# A nanobody against an OmpR/PhoB-type domain

The target is a bacterial OmpR/PhoB-type domain-containing protein, possibly represented here by a single domain. Its site runs from a strand near the amino terminus, across nonpolar side chains on neighbouring helices, to the carboxy-terminal tail.

Target sequence: MNGREVKLTRKEFDLLADLLRNRGRVQRRERLLQRVWGYEYPGETRTVDVHVRRLRKKLGPPADDWIETVVGVGYRVRAGD

Starting nanobody (VHH) sequence: QVQLVESGGGLVQAGGSLRLSCAASGATSSILIMTWFRQAPGKEREFVAAVLWDAGLTTYLPSVKGRFTISRDNAKNTVYLQMSSLKPEDTAVYYCGGLSLTISITPTLYDYWGQGTQVTVSS

Residues are numbered sequentially along each chain, not by an antibody scheme. All structures and changes in binding described here come from computation, not experiment.

At the start, the binder's CDR3 loop forms backbone hydrogen bonds with target Arg4, Val6 and Leu8, and covers target Phe13 and Leu59. CDR1 and CDR2 gather around target Trp66. Each mutant is made from, and compared with, the best design so far, called the working design.

1. The first mutant combines L52P, L57K and Y110R. Binder Leu52 and Leu57 lie against target Trp66, with Leu57 also reaching target Arg78 and Gly80, while binder Tyr110 rests on target Glu5. The mutant is far inferior by the score and is set aside. It cannot be placed reliably on the target. Proline may distort CDR2, but the three effects cannot be separated.

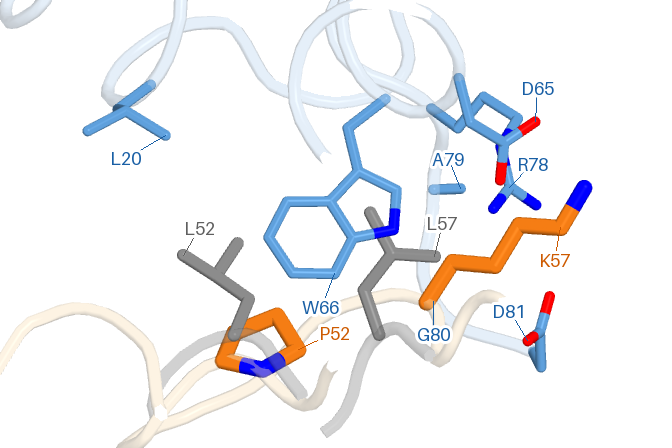
L57K and L52P laid onto the earlier pose near target Trp66, Arg78 and Gly80, with old side chains gray, new ones orange and target residues blue. These views use one predicted model apiece and draw its polar contacts as dashes; the text follows the consensus of the predictions, so the two can differ.

2. D111H replaces a CDR3 aspartate that holds target Arg4 through a salt bridge and a backbone hydrogen bond. Superior by the score, this mutant becomes the working design. Histidine keeps the backbone bond, lies against target Arg4 and Leu59, and hydrogen-bonds to the backbone of target Lys58. Linking strand and helix apparently outweighs the lost charge pair.

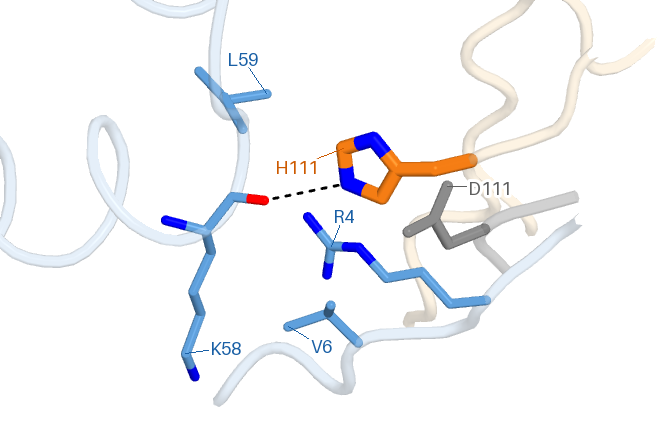
D111H beside target Arg4, Lys58 and Leu59.

3. T108E changes a CDR3 threonine that leans on target Glu5. The result is inferior by the score, and threonine stays. The glutamate still touches Glu5, bringing two negative charges together, so repulsion probably contributes.

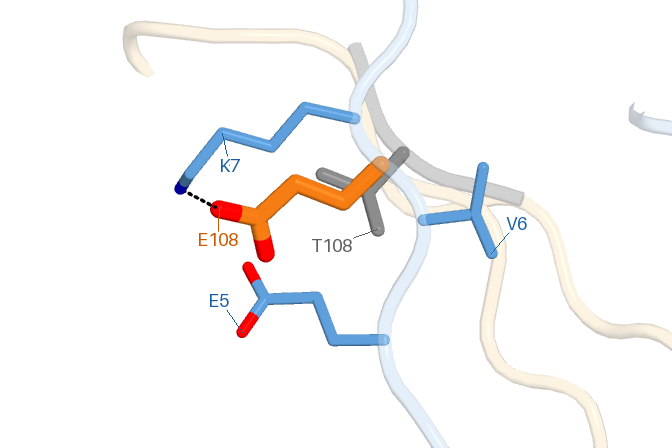
T108E with target Glu5, Val6 and Lys7.

4. In L52I, the binder leucine against target Trp66 gives way to its isomer. By the score the mutant is far inferior, and it is dropped. Isoleucine still meets Trp66, but binder contacts with target Arg23, Pro62 and Ala63 disappear as others form. Branching next to the backbone may shift CDR2, although the contacts hardly explain so large an effect.

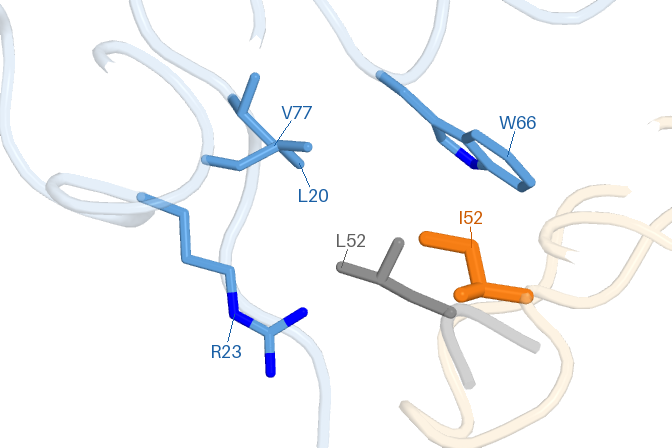
L52I near target Leu20, Arg23 and Trp66.

5. T59Y, Y110R and Y112E come together. In the working design, binder Thr59 touches target Trp66 and hydrogen-bonds to target Arg78 and Asp81. Binder Tyr110 rests on target Glu5, and binder Tyr112 grazes target Asn2 and Gly3. The combination is superior by the score, and all three replacements are carried forward. The new tyrosine spans target Trp66, Arg78 and Gly80 and bonds to the Arg78 backbone. The arginine forms a salt bridge with target Glu5, while the glutamate remains peripheral. Broader packing and charge pairing may both help, but this mutant isolates neither.

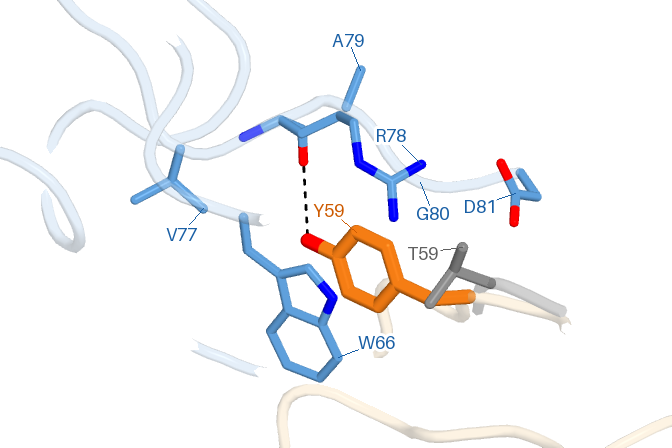
T59Y among target Trp66, Arg78, Gly80 and Asp81.

6. L109F enlarges a CDR3 leucine that sits among target Leu8, Lys58 and Leu59 and pairs its backbone with target Val6. The score is essentially unchanged, so leucine is retained. Phenylalanine preserves these contacts and also reaches target Leu16 and Leu55. The pocket seems to have room for a ring without rewarding it.

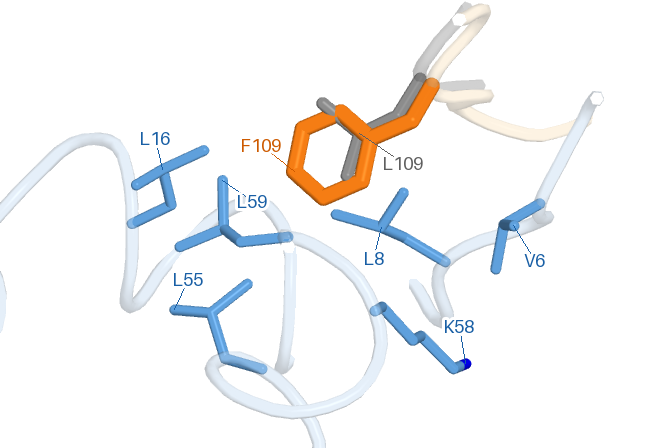
L109F with target Leu8, Leu16, Leu55, Lys58 and Leu59.

7. The next mutant carries L32R, L52V and Y59N. Binder Leu32 and Leu52 both touch target Leu20 at this stage, and binder Tyr59 covers target Trp66, Arg78 and Gly80. It proves far inferior by the score and is discarded. No dependable model of the complex emerges. Loss of nonpolar surface is a plausible cause, though no single replacement can be blamed.

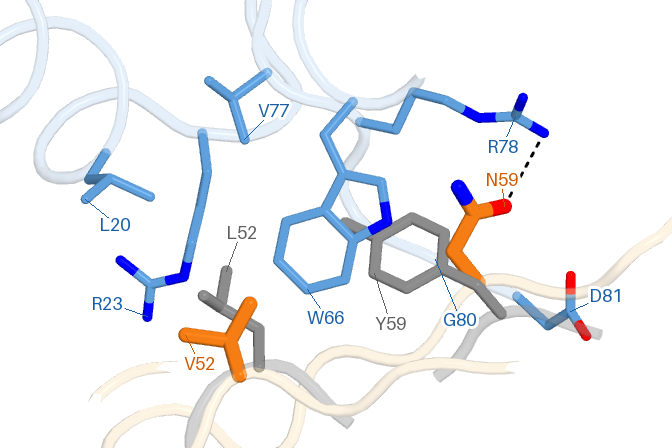
Y59N and L52V near target Leu20, Trp66 and Arg78.

8. Y59T, R110Y and H111D restore three starting residues. The outgoing tyrosine covers target Trp66 and Arg78, the arginine pairs with target Glu5, and the histidine bonds to target Arg4 and Leu59. This mutant is far inferior by the score, and the working design stands. The binder shifts, with its Thr59 now meeting target Pro62, Asp65 and Trp66. The salt bridge to target Glu5 is gone, and the aspartate does not recover its own with target Arg4. The decline probably reflects the undoing of earlier gains together.

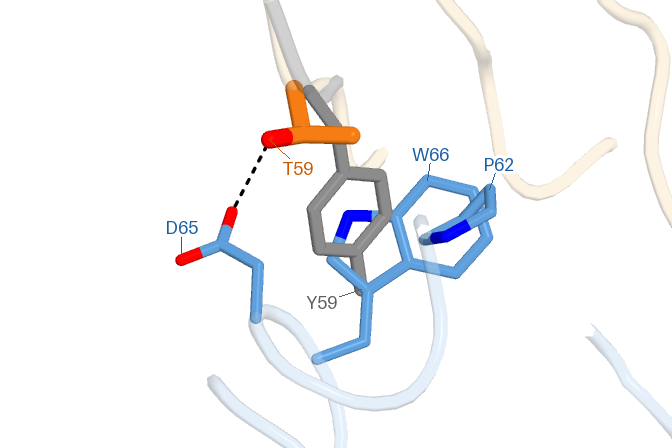
Y59T near target Pro62, Asp65 and Trp66, with the old binder laid onto the new pose.

9. L109N puts an amide in place of the binder leucine lodged among target Leu8, Lys58 and Leu59. The outcome is far inferior by the score, so leucine remains. Asparagine only brushes target Glu5, and CDR3 loses its backbone bonds to target Val6 and Leu8. Since phenylalanine is tolerated here, a nonpolar side chain probably anchors this stretch of the loop.

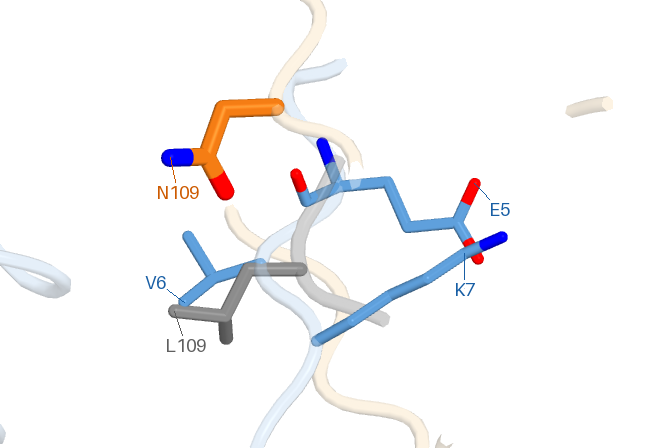
L109N beside target Glu5, Val6 and Lys7, with the old binder superimposed on the new pose.

10. A50S adds a hydroxyl to a CDR2 alanine that touches target Trp66. The mutant is superior by the score and takes over as the working design. Serine itself makes only glancing contact with target Pro62. Elsewhere, binder Phe37, Leu57 and Tyr60 gain contacts with target Pro61, Ala79 and Asp81, respectively. The benefit may come from a small resettling of the interface, since the serine's own contacts do not explain it.

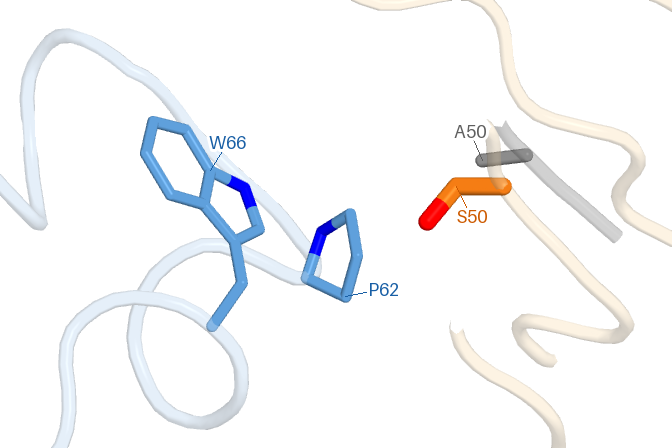
A50S with target Pro62 and Trp66.

11. L101R, P107L and T108D all fall in CDR3. The leucine touches target Phe13 and the threonine target Glu5, while the proline meets target Leu8, Arg10 and Phe13 and bonds to the Leu8 backbone. By the score this mutant is far inferior, and none of its replacements is kept. Binder Arg101 finds no lasting partner, and binder Leu107 lacks the backbone bond. The aspartate pairs with target Lys7 but lies near the like charge of target Glu5. Poorer cover of Phe13, frayed backbone pairing and repulsion could each contribute.

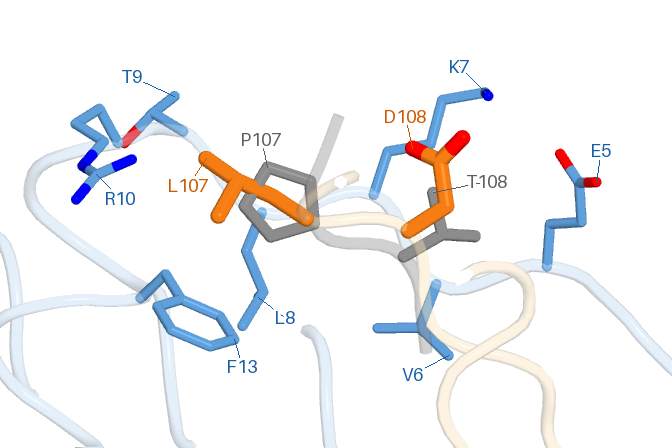
P107L and T108D along target Glu5, Lys7, Leu8, Arg10 and Phe13.

12. T108I exchanges the binder threonine next to target Glu5 for a larger, nonpolar residue that is also branched. It is inferior by the score and is not adopted. Isoleucine still touches Glu5, but binder His111 loses a hydrogen bond to target Arg4 and its contact with target Leu59. Repulsion is thus not the only hazard at this position, where the polar surroundings may favor a hydroxyl.

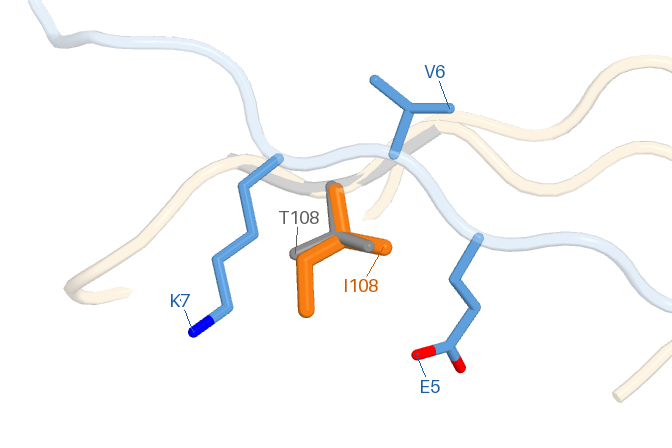
T108I beside target Glu5, Val6 and Lys7.

13. L57D introduces an acid where a CDR2 leucine touches target Ala79. The score places this mutant as inferior, and leucine stays. Aspartate gains a salt bridge with target Arg23 and a bond to the backbone of target Gly80, but binder Leu52 and Ala55 part from target Leu20 and Arg23. The new polar contacts may not repay the lost packing and the cost of stripping water from a charge.

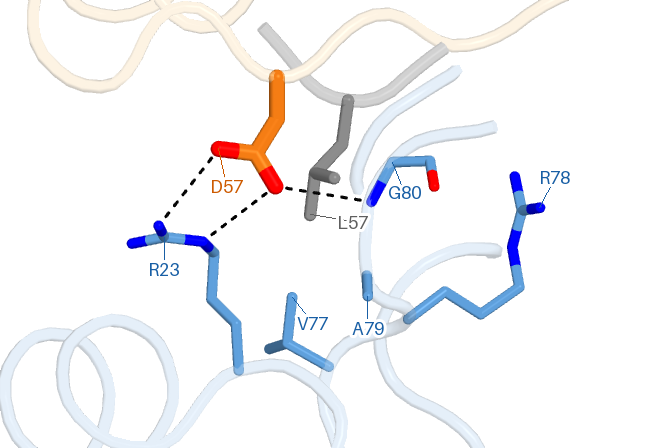
L57D near target Arg23, Ala79 and Gly80.

14. L57F gives the same binder position, next to target Ala79, an aromatic ring. The two designs are about level by the score, and the working design is unchanged. Phenylalanine touches target Arg23 and Arg78 as well as Ala79. Taken with the aspartate result, this suggests that nonpolar character matters more here than added contact.

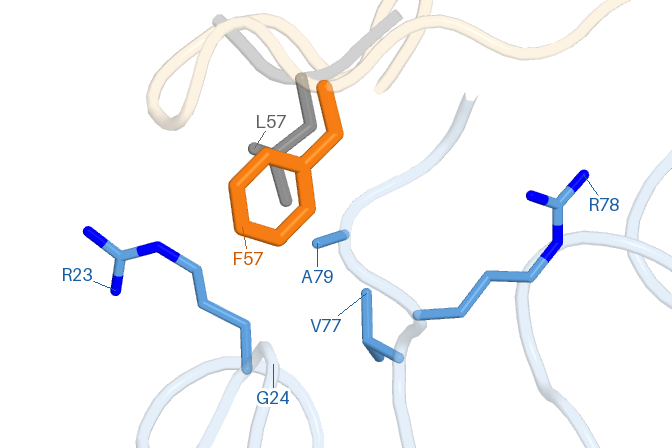
L57F with target Arg23, Arg78 and Ala79.

15. T108S removes a methyl group from the binder threonine resting on target Glu5. The mutant is inferior by the score and is left behind. Serine hydrogen-bonds to Glu5 and touches target Lys7, while binder Arg110 loses its packing against Glu5. As glutamate and isoleucine also fall short, the position may need threonine's hydroxyl and its strand-favoring branch together.

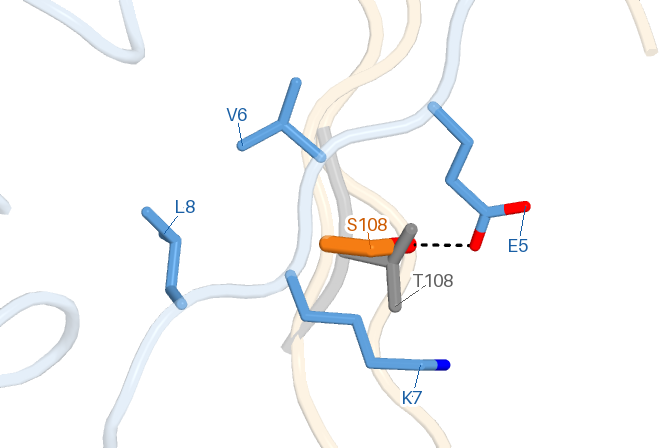
T108S alongside target Glu5 and Lys7.

16. I33V shortens a CDR1 isoleucine that lies against target Trp66. It is neither superior nor inferior by the score, and isoleucine is kept. Valine only just reaches Trp66, which suggests that this particular contact contributes little.

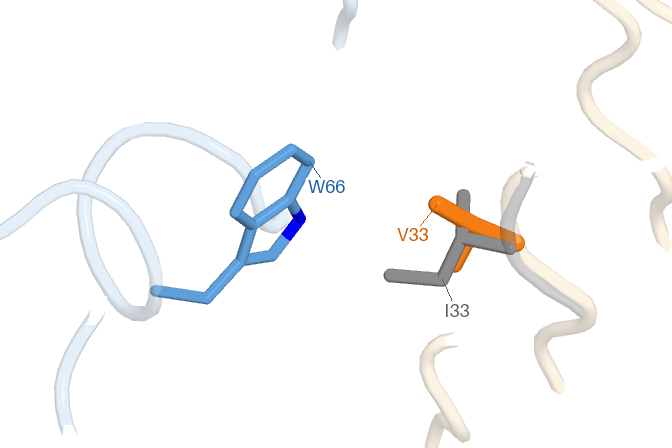
I33V next to target Trp66.

17. Y59T, on its own, replaces the binder tyrosine that covers target Trp66, Arg78 and Gly80. The mutant is far inferior by the score, so tyrosine remains. Threonine touches target Asp65 and hydrogen-bonds to Arg78, but lacks the ring's broad contact. This single replacement shows that the tyrosine matters in the working design, probably by spanning the target's helix and tail.

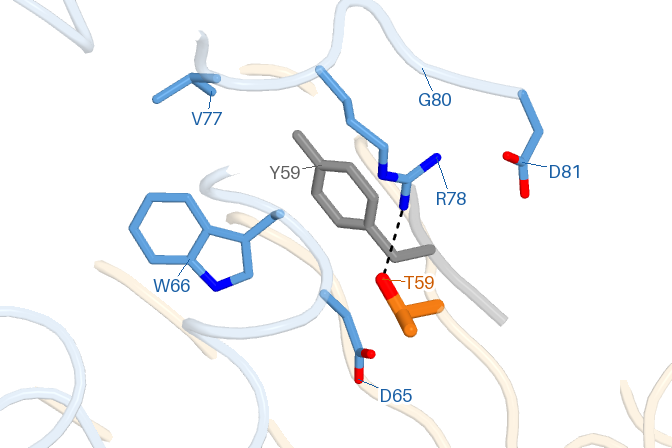
Y59T among target Asp65, Trp66, Arg78 and Gly80.

The best design overall is mutant 10, which carries A50S, T59Y, Y110R, D111H and Y112E. It is far superior to the start by the score, and its interface is predicted with confidence.

Final sequence: QVQLVESGGGLVQAGGSLRLSCAASGATSSILIMTWFRQAPGKEREFVASVLWDAGLTYYLPSVKGRFTISRDNAKNTVYLQMSSLKPEDTAVYYCGGLSLTISITPTLRHEWGQGTQVTVSS

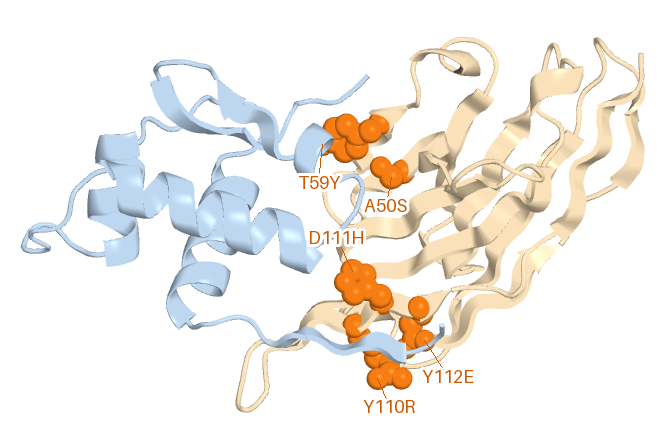
The whole final complex, with the target pale blue, the binder pale orange and side chains that differ from the start as orange spheres.

Against this target, the predictions favor a CDR3 that pairs its backbone with the amino-terminal strand and fills the pocket between target Leu8 and Leu59 with leucine or phenylalanine at binder position 109. They prefer threonine at binder position 108, and histidine over aspartate at 111. Binder Arg110 complements target Glu5, and binder Leu101 and Pro107 cover target Phe13, although none of these three is tested alone.

In CDR2, the predictions favor tyrosine at 59 to span target Trp66 and the tail, leucine at 52, serine over alanine at 50, and a nonpolar residue at 57. They disfavor asparagine at binder position 109, an acid at 57 or 108, and even the modest change to isoleucine at 52. Extra contacts or salt bridges do not by themselves improve predicted binding, particularly when neighbouring packing is lost.